Mutating a minibinder against a DUF86 domain-containing protein

Our target was a DUF86 domain-containing protein from a Flavobacteriales bacterium, with this sequence: MDRSAKYWSDILTAIGEIEGFVADIDTLNVYIRDVKTKRAVERGLAIIGEAVGKLTKERPDVPLESAQAIVGMRNRLIHSYDNVDDRIVWEVVRNHLPALKVVAQRQLGGS

We started from a 65-residue helical minibinder: NPPTAESRLLLSIYDDLEAEAPDGKTPPSMATILDMAKDVAAETGNPGDQAVADEIERRFRERNQ

Predicted starting complex, target first:
């Protein structure tokens, strides 16, 4: 059973939640000090990583390079460098998640 | 030997960090990105990834002069 639509939906939902979490945060300094928001964003990225992993297994024929790059980078932050780097996470959320959102929307037939 | 999507992402994040960094400052995140780019190049063996790591390292060294 192909569950890829479910996984793309999970990705899109998680991105939307992250966007909501940071919607009224305009600067890195505000983000760094907002521990609740940072933890929510990090959980949202973890959810994305799980969904991408499942998509990779179920649909190796689908080009997932941008999604896999974001997940790979996030995994390196957790496993190779003692602390999550808030500035890198902030740049990913602000400048790189929108491209993944477009991919998820396209896969679901959305605009 | 074009760089992988992960190396391209790391370079793009480095560009973002440069655009936002105060003059004469080197945020610790830049060193983190450089280390990641080196790790990607070592894991893939891809000359394009090595070229990305080398370029980030060049910019990093110039910033610390």
């Amino acid at each position: 059973m192909d569950r890829s639509a479910k996984y793309w939906s999970d990705i899109l939902t998680a991105i939307g939640e992250i966007e909501g979490f940071v919607a009224d945060i305009d600067t890195l300094n505000v983000y760094i000090r907002d521990v609740k928001t940072k933890r929510a964003v990090e959980r949202g990225l973890a959810i994305i990583g799980e969904a991408v992993g499942k998509l990779t297994k179920e649909r190796p024929d689908v080009p997932l390079e941008s999604a896999q790059a974001i997940v790979g980078m996030r995994n390196r932050l957790i496993h190779s460098y003692d602390n999550v780097d808030d500035r890198i996470v902030w740049e990913v959320v602000r400048n790189h998640l929108p491209a993944l959102k477009v991919v998820a929307q396209r896969q679901l037939g959305g605009s | 030997n074009p760089p992988t999507a992960e190396s391209r992402l790391l370079l793009s994040i480095y560009d973002d960090l440069e655009a936002e960094a105060p003059d004469g400052k080197t945020p610790p995140s830049m060193a983190t990105i450089l280390d990641m780019a080196k790790d990607v190049a070592a894991e893939t063996g891809n000359p394009g990834d090595q070229a990305v790591a080398d370029e980030i390292e060049r910019r990093f060294r110039e910033r610390n002069q």

The site was a largely helical stretch of the target, from Glu65 to His96. Every residue I mention in that range is the target's, and all lower numbers are the binder's. The binder's first helix ran past Glu65, Ala69, Met73, Glu91 and His96, while its second lay against Arg76, Leu77, Tyr81 and Ile88.

Nothing here was measured: the structures were computed, and every statement about binding was inferred from them. Each mutant was built on the best design so far, the incumbent, and compared with it.

1. Asp16Tyr/Asp35Glu left the binder a weaker one, by prediction. Asp16 had sat uncomfortably near the target's Glu91, but had hydrogen-bonded to Asn95 and His96. Tyrosine touched all three, removing the like charge and also the hydrogen bonds. Glu35 lost a faint contact with Tyr81, Thr32 left that ring too, and Ile13 shifted from His96 to Ile88. The lost contacts may have outweighed the charge relief.

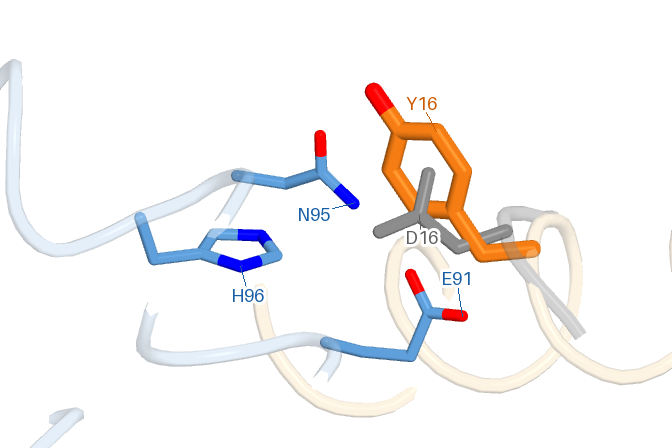
Asp16Tyr beside Glu91, Asn95 and His96, with the old side chain in gray, the new one in orange and target residues in blue. Only one of the repeated predictions is pictured each time, with dashes for its possible hydrogen bonds; the text goes by what most predictions agree on, which may be fewer bonds.

2. Once Glu6Leu/Asp16His/Pro28Arg/Glu62Ala was in the sequence, predicted affinity was about unchanged. Leu6 touched the target's Ala69 and Met73, but gave up glutamate's salt bridge to Arg76 and hydrogen bond to the Met73 backbone. His16 replaced the repulsion from Glu91 with a hydrogen bond and kept the bond to Asn95. Positions 28 and 62 made no lasting contact. Perhaps a loss and a gain cancelled. The starting design stayed.

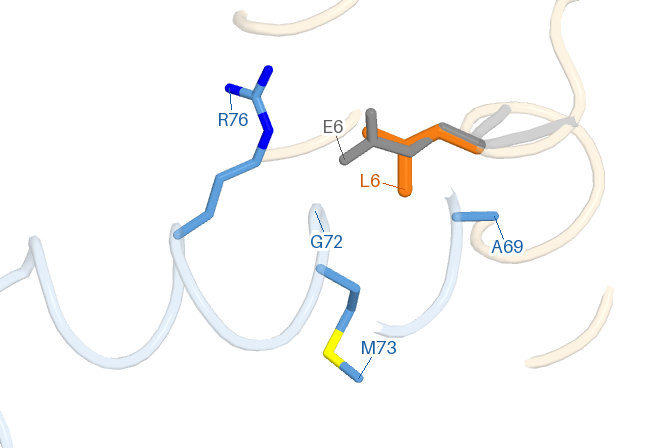
Glu6Leu with the target's Ala69, Gly72, Met73 and Arg76.

3. The Ala5Trp/Glu20Lys/Thr32Arg/Ile33Trp form was predicted to grip the target far less tightly, and could not be placed on it reliably. Ala5 had rested against the target's Glu65, and Thr32 and Ile33 against Ile88. Three much larger side chains may have crowded these spots, swamping any benefit from reversing the charge at position 20, near Glu91.

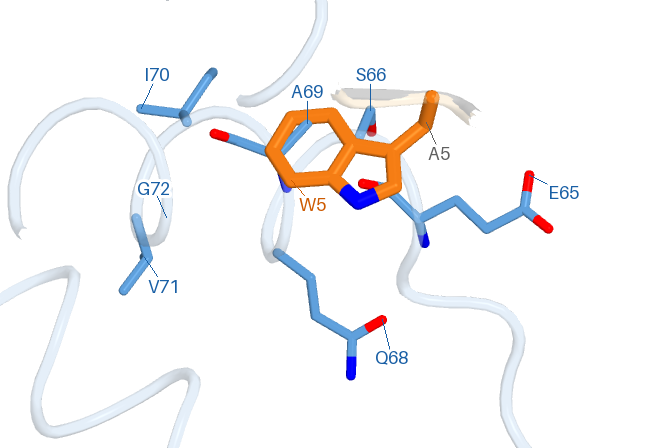
Ala5Trp laid onto the incumbent's pose, near target residues including Glu65 and Ala69.

4. Thr32Ile/Asn46Asp was a predicted gain for binding. Ile32 kept threonine's contacts with the target's Tyr81 and Ile88 and also reached Asp85. Isoleucine is branched like threonine but larger and wholly nonpolar, which plausibly suited those hydrophobic neighbors. Loop position 46 stayed clear of the target, though an indirect effect remained possible. This pair became the incumbent.

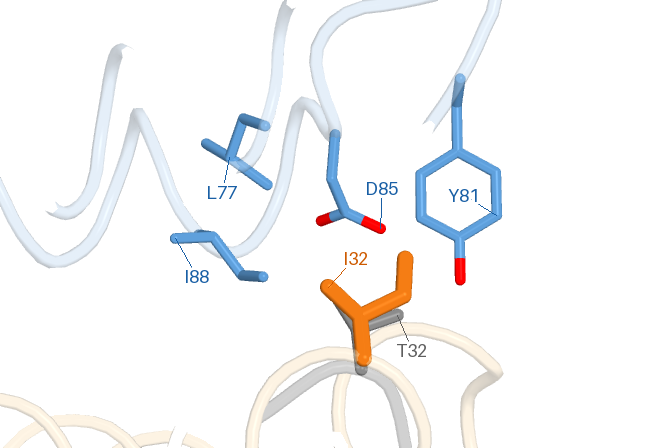
Thr32Ile among the target's Leu77, Tyr81, Asp85 and Ile88.

5. The computed outcome of Ala5Gly/Asp16Tyr/Ile33Val/Glu43Phe for engagement of the target was a large loss, with no trustworthy binding arrangement. Phenylalanine could not replace the salt bridge from Glu43 to the target's Arg76. Glycine and valine offered less surface to Glu65 and Ile88, and tyrosine displaced the aspartate bonded to Asn95. Any of these could have contributed.

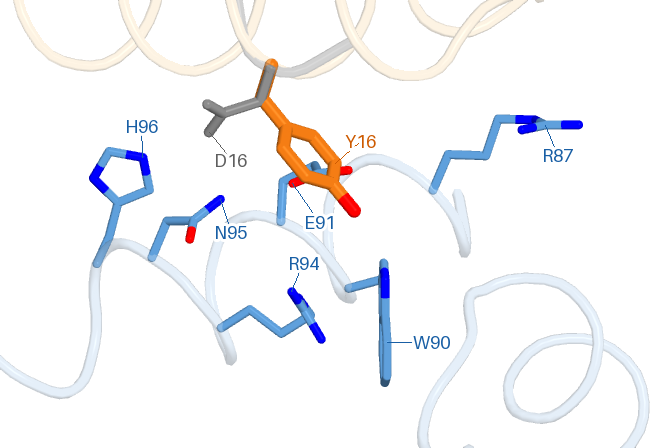
Asp16Tyr superimposed on the incumbent's pose, near the target's Glu91, Asn95 and His96.

6. Glu6Leu/Ala21Ile left a much weaker predicted binder, whose position on the target was uncertain. Leucine again removed the salt bridge from Glu6 to Arg76, this time without His16 alongside. That fitted the idea of cancellation in mutant 2. But Ala21, although it had no steady contact with the target, lay in a loop that a bulkier residue might have disturbed.

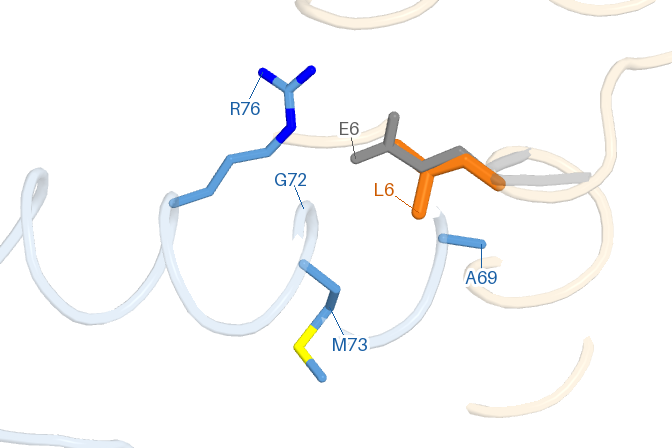
Glu6Leu laid onto the incumbent's pose, beside the target's Ala69, Gly72, Met73 and Arg76.

7. With Glu6Tyr/Glu20Thr/Ile32Lys/Asp39Leu in the sequence, expected affinity was far lower. Tyr6 spread over the target's Ala69, Gly72, Met73 and Arg76, but had no charge to pair with the arginine. Lys32 left Tyr81 and Asp85, lying against Val84 and Ile88. Thr20 lost touch with the target, and position 39 still only grazed Arg76. The hydrogen bonds from Asp16 to Asn95 and Ser29 to Asp85 also went. New packing apparently did not repay these losses.

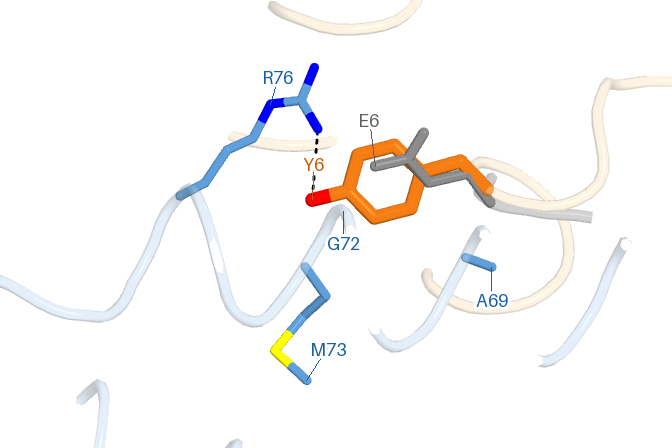
Glu6Tyr with the target's Ala69, Gly72, Met73 and Arg76.

8. The Ile32Met/Met36Val form gripped the target far more tightly in the prediction. Met32 kept the target's Tyr81 and Asp85 while letting go of Ile88, and the smaller Val36 still touched Arg76 and Leu77. Ser29 lost its hydrogen bond to Asp85. The new contacts appeared on the first helix, where Leu9 and Leu10 met Met73 and Glu6 settled against Arg76. Less bulk at 36 may have let that helix sit closer, though neither mutation was tried alone. This became the incumbent.

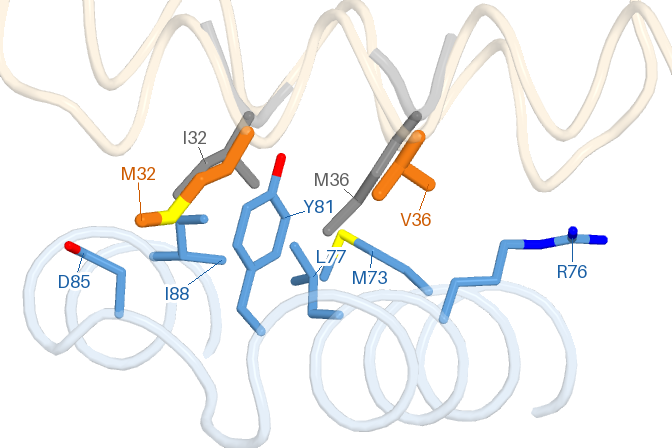
Ile32Met and Met36Val with the target's Met73, Arg76, Leu77, Tyr81, Asp85 and Ile88.

9. Met32Ile/Val40Leu was a loss for modelled binding. Ile32 regained the target's Ile88, Leu40 touched Arg76 as valine had, and Glu6 added packing against Met73, while Ser29 slipped off Asp85. These contacts did not really explain the decline. Either flexible methionine fitted better at 32, or leucine was too bulky at 40.

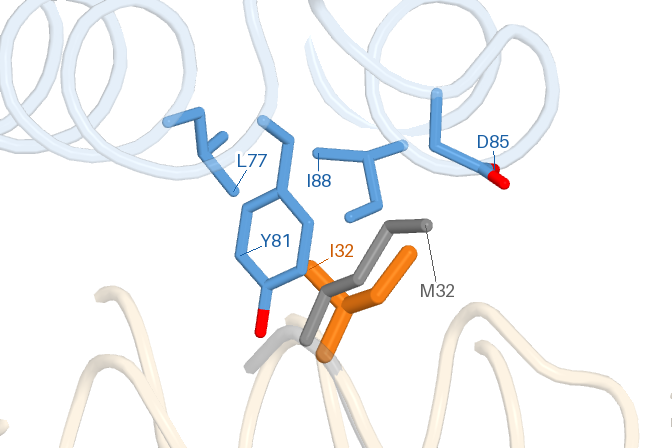
Met32Ile among the target's Leu77, Tyr81, Asp85 and Ile88.

10. For target engagement, the predicted outcome of Leu17Arg/Glu43Arg was a heavy loss, and no convincing complex emerged. Leu17 had leaned on the target's Arg87, and Glu43 had paired with Arg76. Each mutation therefore set an arginine opposite another arginine, making repulsion a likely cause.

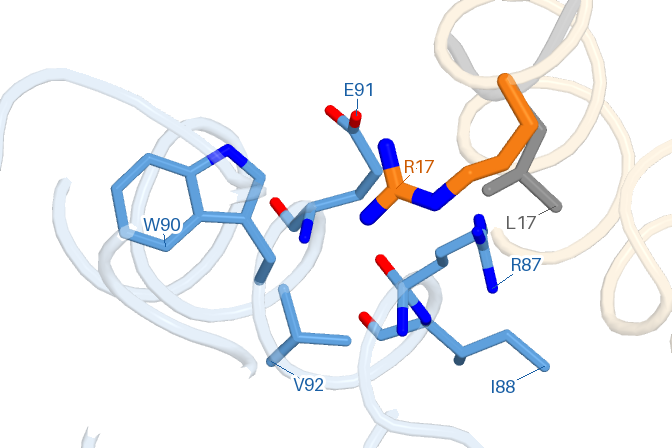
Leu17Arg overlaid on the incumbent's pose, near the target's Arg87, Ile88 and Glu91.

11. Ile13Gln/Pro27Gln left the binder far weaker in the computation, without a dependable placement. Ile13 had nestled against the target's Met73 and His96, and loop residue Pro27 against Arg87. Glutamine at 13 would have brought a polar amide onto a largely nonpolar patch, while losing proline may have loosened the loop.

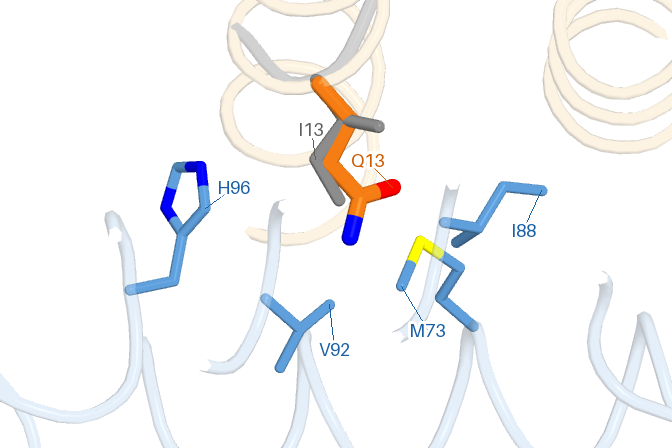
Ile13Gln laid onto the incumbent's pose, with the target's Met73, Ile88, Val92 and His96.

12. Once Leu10Phe/Ile13Gln was in, predicted affinity was much lower, and the complex was again poorly defined. Both original side chains had touched the target's Met73. Ile13Gln was common to this mutant and the previous one, which strengthened the suspicion that position 13 needed a hydrophobe. A bulky ring at 10 could have done its own damage.

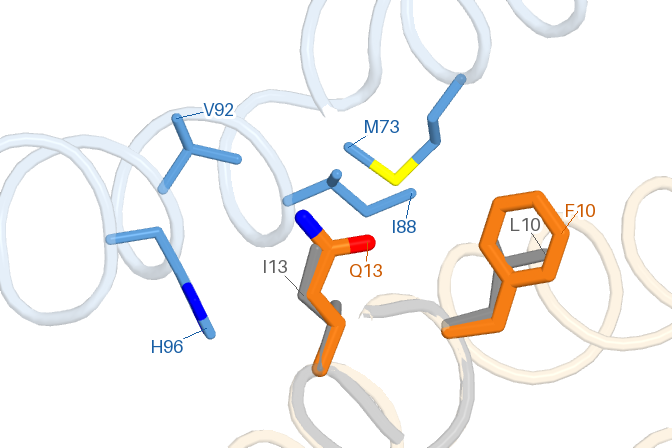
Leu10Phe and Ile13Gln superimposed on the incumbent's pose, with the target's Met73, Ile88, Val92 and His96.

13. The Glu6Ile/Glu20Lys form was expected to hold the target far less tightly, and found no reliable seat. Isoleucine could supply neither Glu6's salt bridge to the target's Arg76 nor its hydrogen bond to the Met73 backbone. Lys20 should have suited the nearby Glu91, so suspicion fell on position 6.

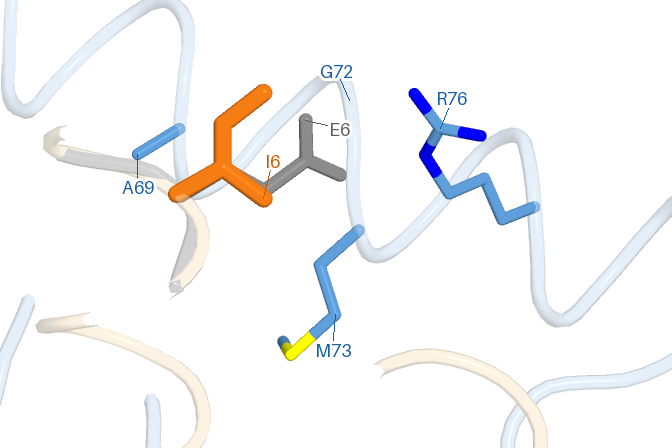
Glu6Ile laid onto the incumbent's pose, beside the target's Ala69, Gly72, Met73 and Arg76.

14. Ser12Gln/Glu20Lys was roughly binding-neutral in the prediction. Gln12 rested on the target's His96, which serine had only brushed, and Lys20 turned the repulsion from Glu91 into a salt bridge. These attractive contacts brought no clear benefit, and the incumbent stayed. Lys20 was evidently tolerable here, pointing further toward Glu6Ile as the trouble in mutant 13.

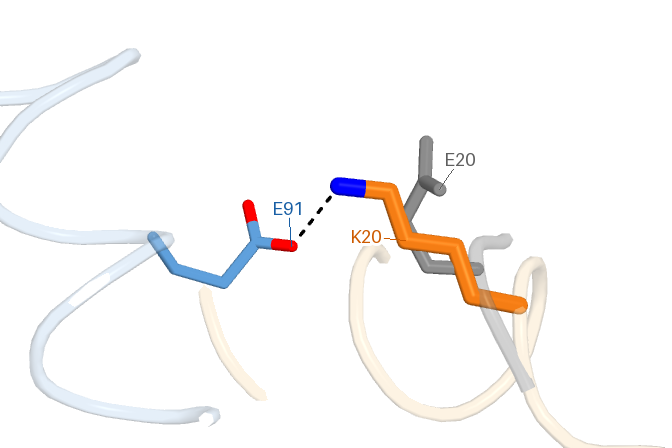
Glu20Lys beside the target's Glu91.

15. The modelled outcome of Ser12Ala/Asp16Arg/Asp35Asn/Ala51Arg for engagement was an improvement. Arg16 gave up aspartate's hydrogen bond to the target's Asn95, but replaced the like-charge encounter with Glu91 by a salt bridge. Ala12 still only skimmed His96, Asn35 kept the hydrogen bond to Tyr81, and Arg51 stayed off the target. Arg16 was the likeliest contributor, though it was not isolated. All four were carried into the new incumbent.

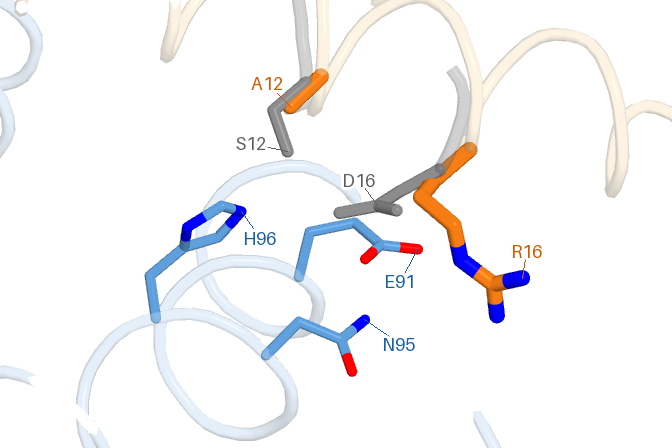
Asp16Arg and Ser12Ala with the target's Glu91, Asn95 and His96.

16. Ala5Tyr/Asn35Gly left a weaker binder, as computed. Tyr5 gained a hydrogen bond to the target's Glu65, but the binder's Arg8 lost its salt bridge to that same residue. Gly35 dropped the hydrogen bond to Tyr81, and glycine also tends to destabilize helices. Pro27 left Arg87, while Ile13 reached Glu91. The exchange seemed a poor one overall.

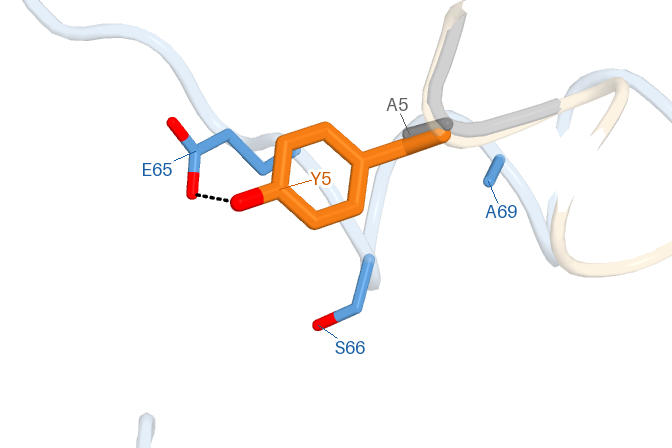
Ala5Tyr near the target's Glu65, Ser66 and Ala69.

17. With Glu6Gln/Glu43Lys in place, predicted affinity was far lower, and no credible docking was found. Both glutamates had formed salt bridges to the target's Arg76. Glutamine kept nearly the same shape without the charge, and lysine reversed the charge. I took this as further evidence that Arg76 favored acidic partners.

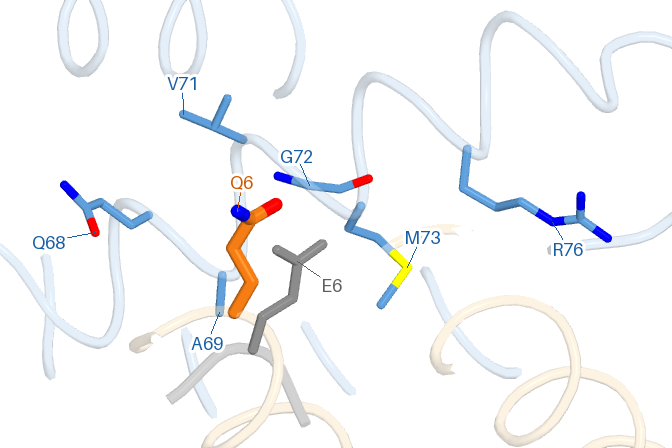
Glu6Gln overlaid on the incumbent's pose, near the target's Ala69, Gly72, Met73 and Arg76.

18. The Arg16Lys/Pro27Ala form was modelled as gripping the target less tightly. Lys16 still touched the target's Glu91 but made no salt bridge, perhaps lacking arginine's reach and broad charged head. Ala27 lost proline's contact with Arg87, which Thr26 picked up. Ser29 traded its packing against Asp85 and Ile88 for a hydrogen bond to Asp85. Either mutation could have been responsible, and the incumbent stood.

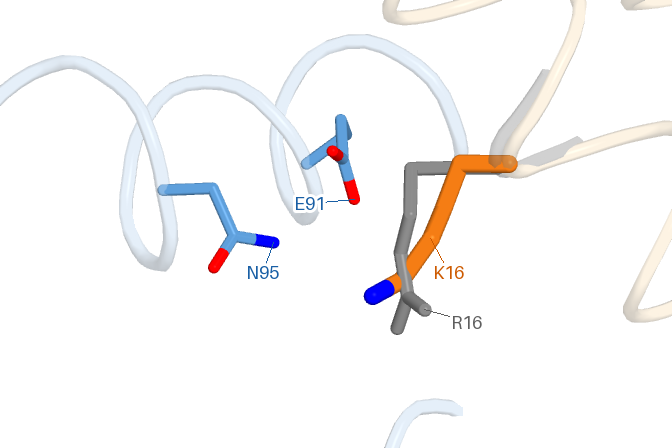
Arg16Lys beside the target's Glu91 and Asn95.

The best design overall was mutant 15, which had a confidently modelled interface and was predicted to bind far better than the start. It carried Ser12Ala/Asp16Arg/Thr32Met/Asp35Asn/Met36Val/Asn46Asp/Ala51Arg, giving this sequence: NPPTAESRLLLAIYDRLEAEAPDGKTPPSMAMILNVAKDVAAETGDPGDQRVADEIERRFRERNQ

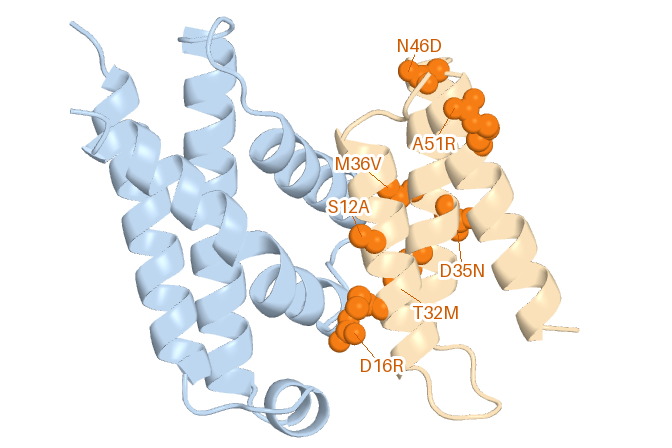
The whole final complex, with the target in pale blue, the binder in pale orange and side chains that differ from the start as orange spheres.

So what did this target want? The predictions favored glutamates at binder positions 6 and 43, flanking the target's Arg76. Every mutant that replaced either fared far worse, except one in which Leu6 came with His16 and two other changes. They also favored aliphatic side chains around the target's Met73, supplied by Leu9, Leu10 and Ile13, with Ile33 against Ile88.

On the second helix, the preferred combination was Met32 against the target's Tyr81 and a compact Val36 against Arg76 and Leu77, with Asn35 hydrogen-bonding to Tyr81. Facing Glu91, the best design had arginine at 16, whereas a salt bridge from position 20 brought no evident gain. It also retained Arg8 opposite Glu65, and Leu17 and Pro27 against Arg87.

Because mutations always came in groups, these preferences remained inferences. With that caution, the predictions argued against positive charge facing the target's Arg76 or Arg87, a polar residue at 13, basic residues at 32, and large aromatics at 5, 6, 10 or 33.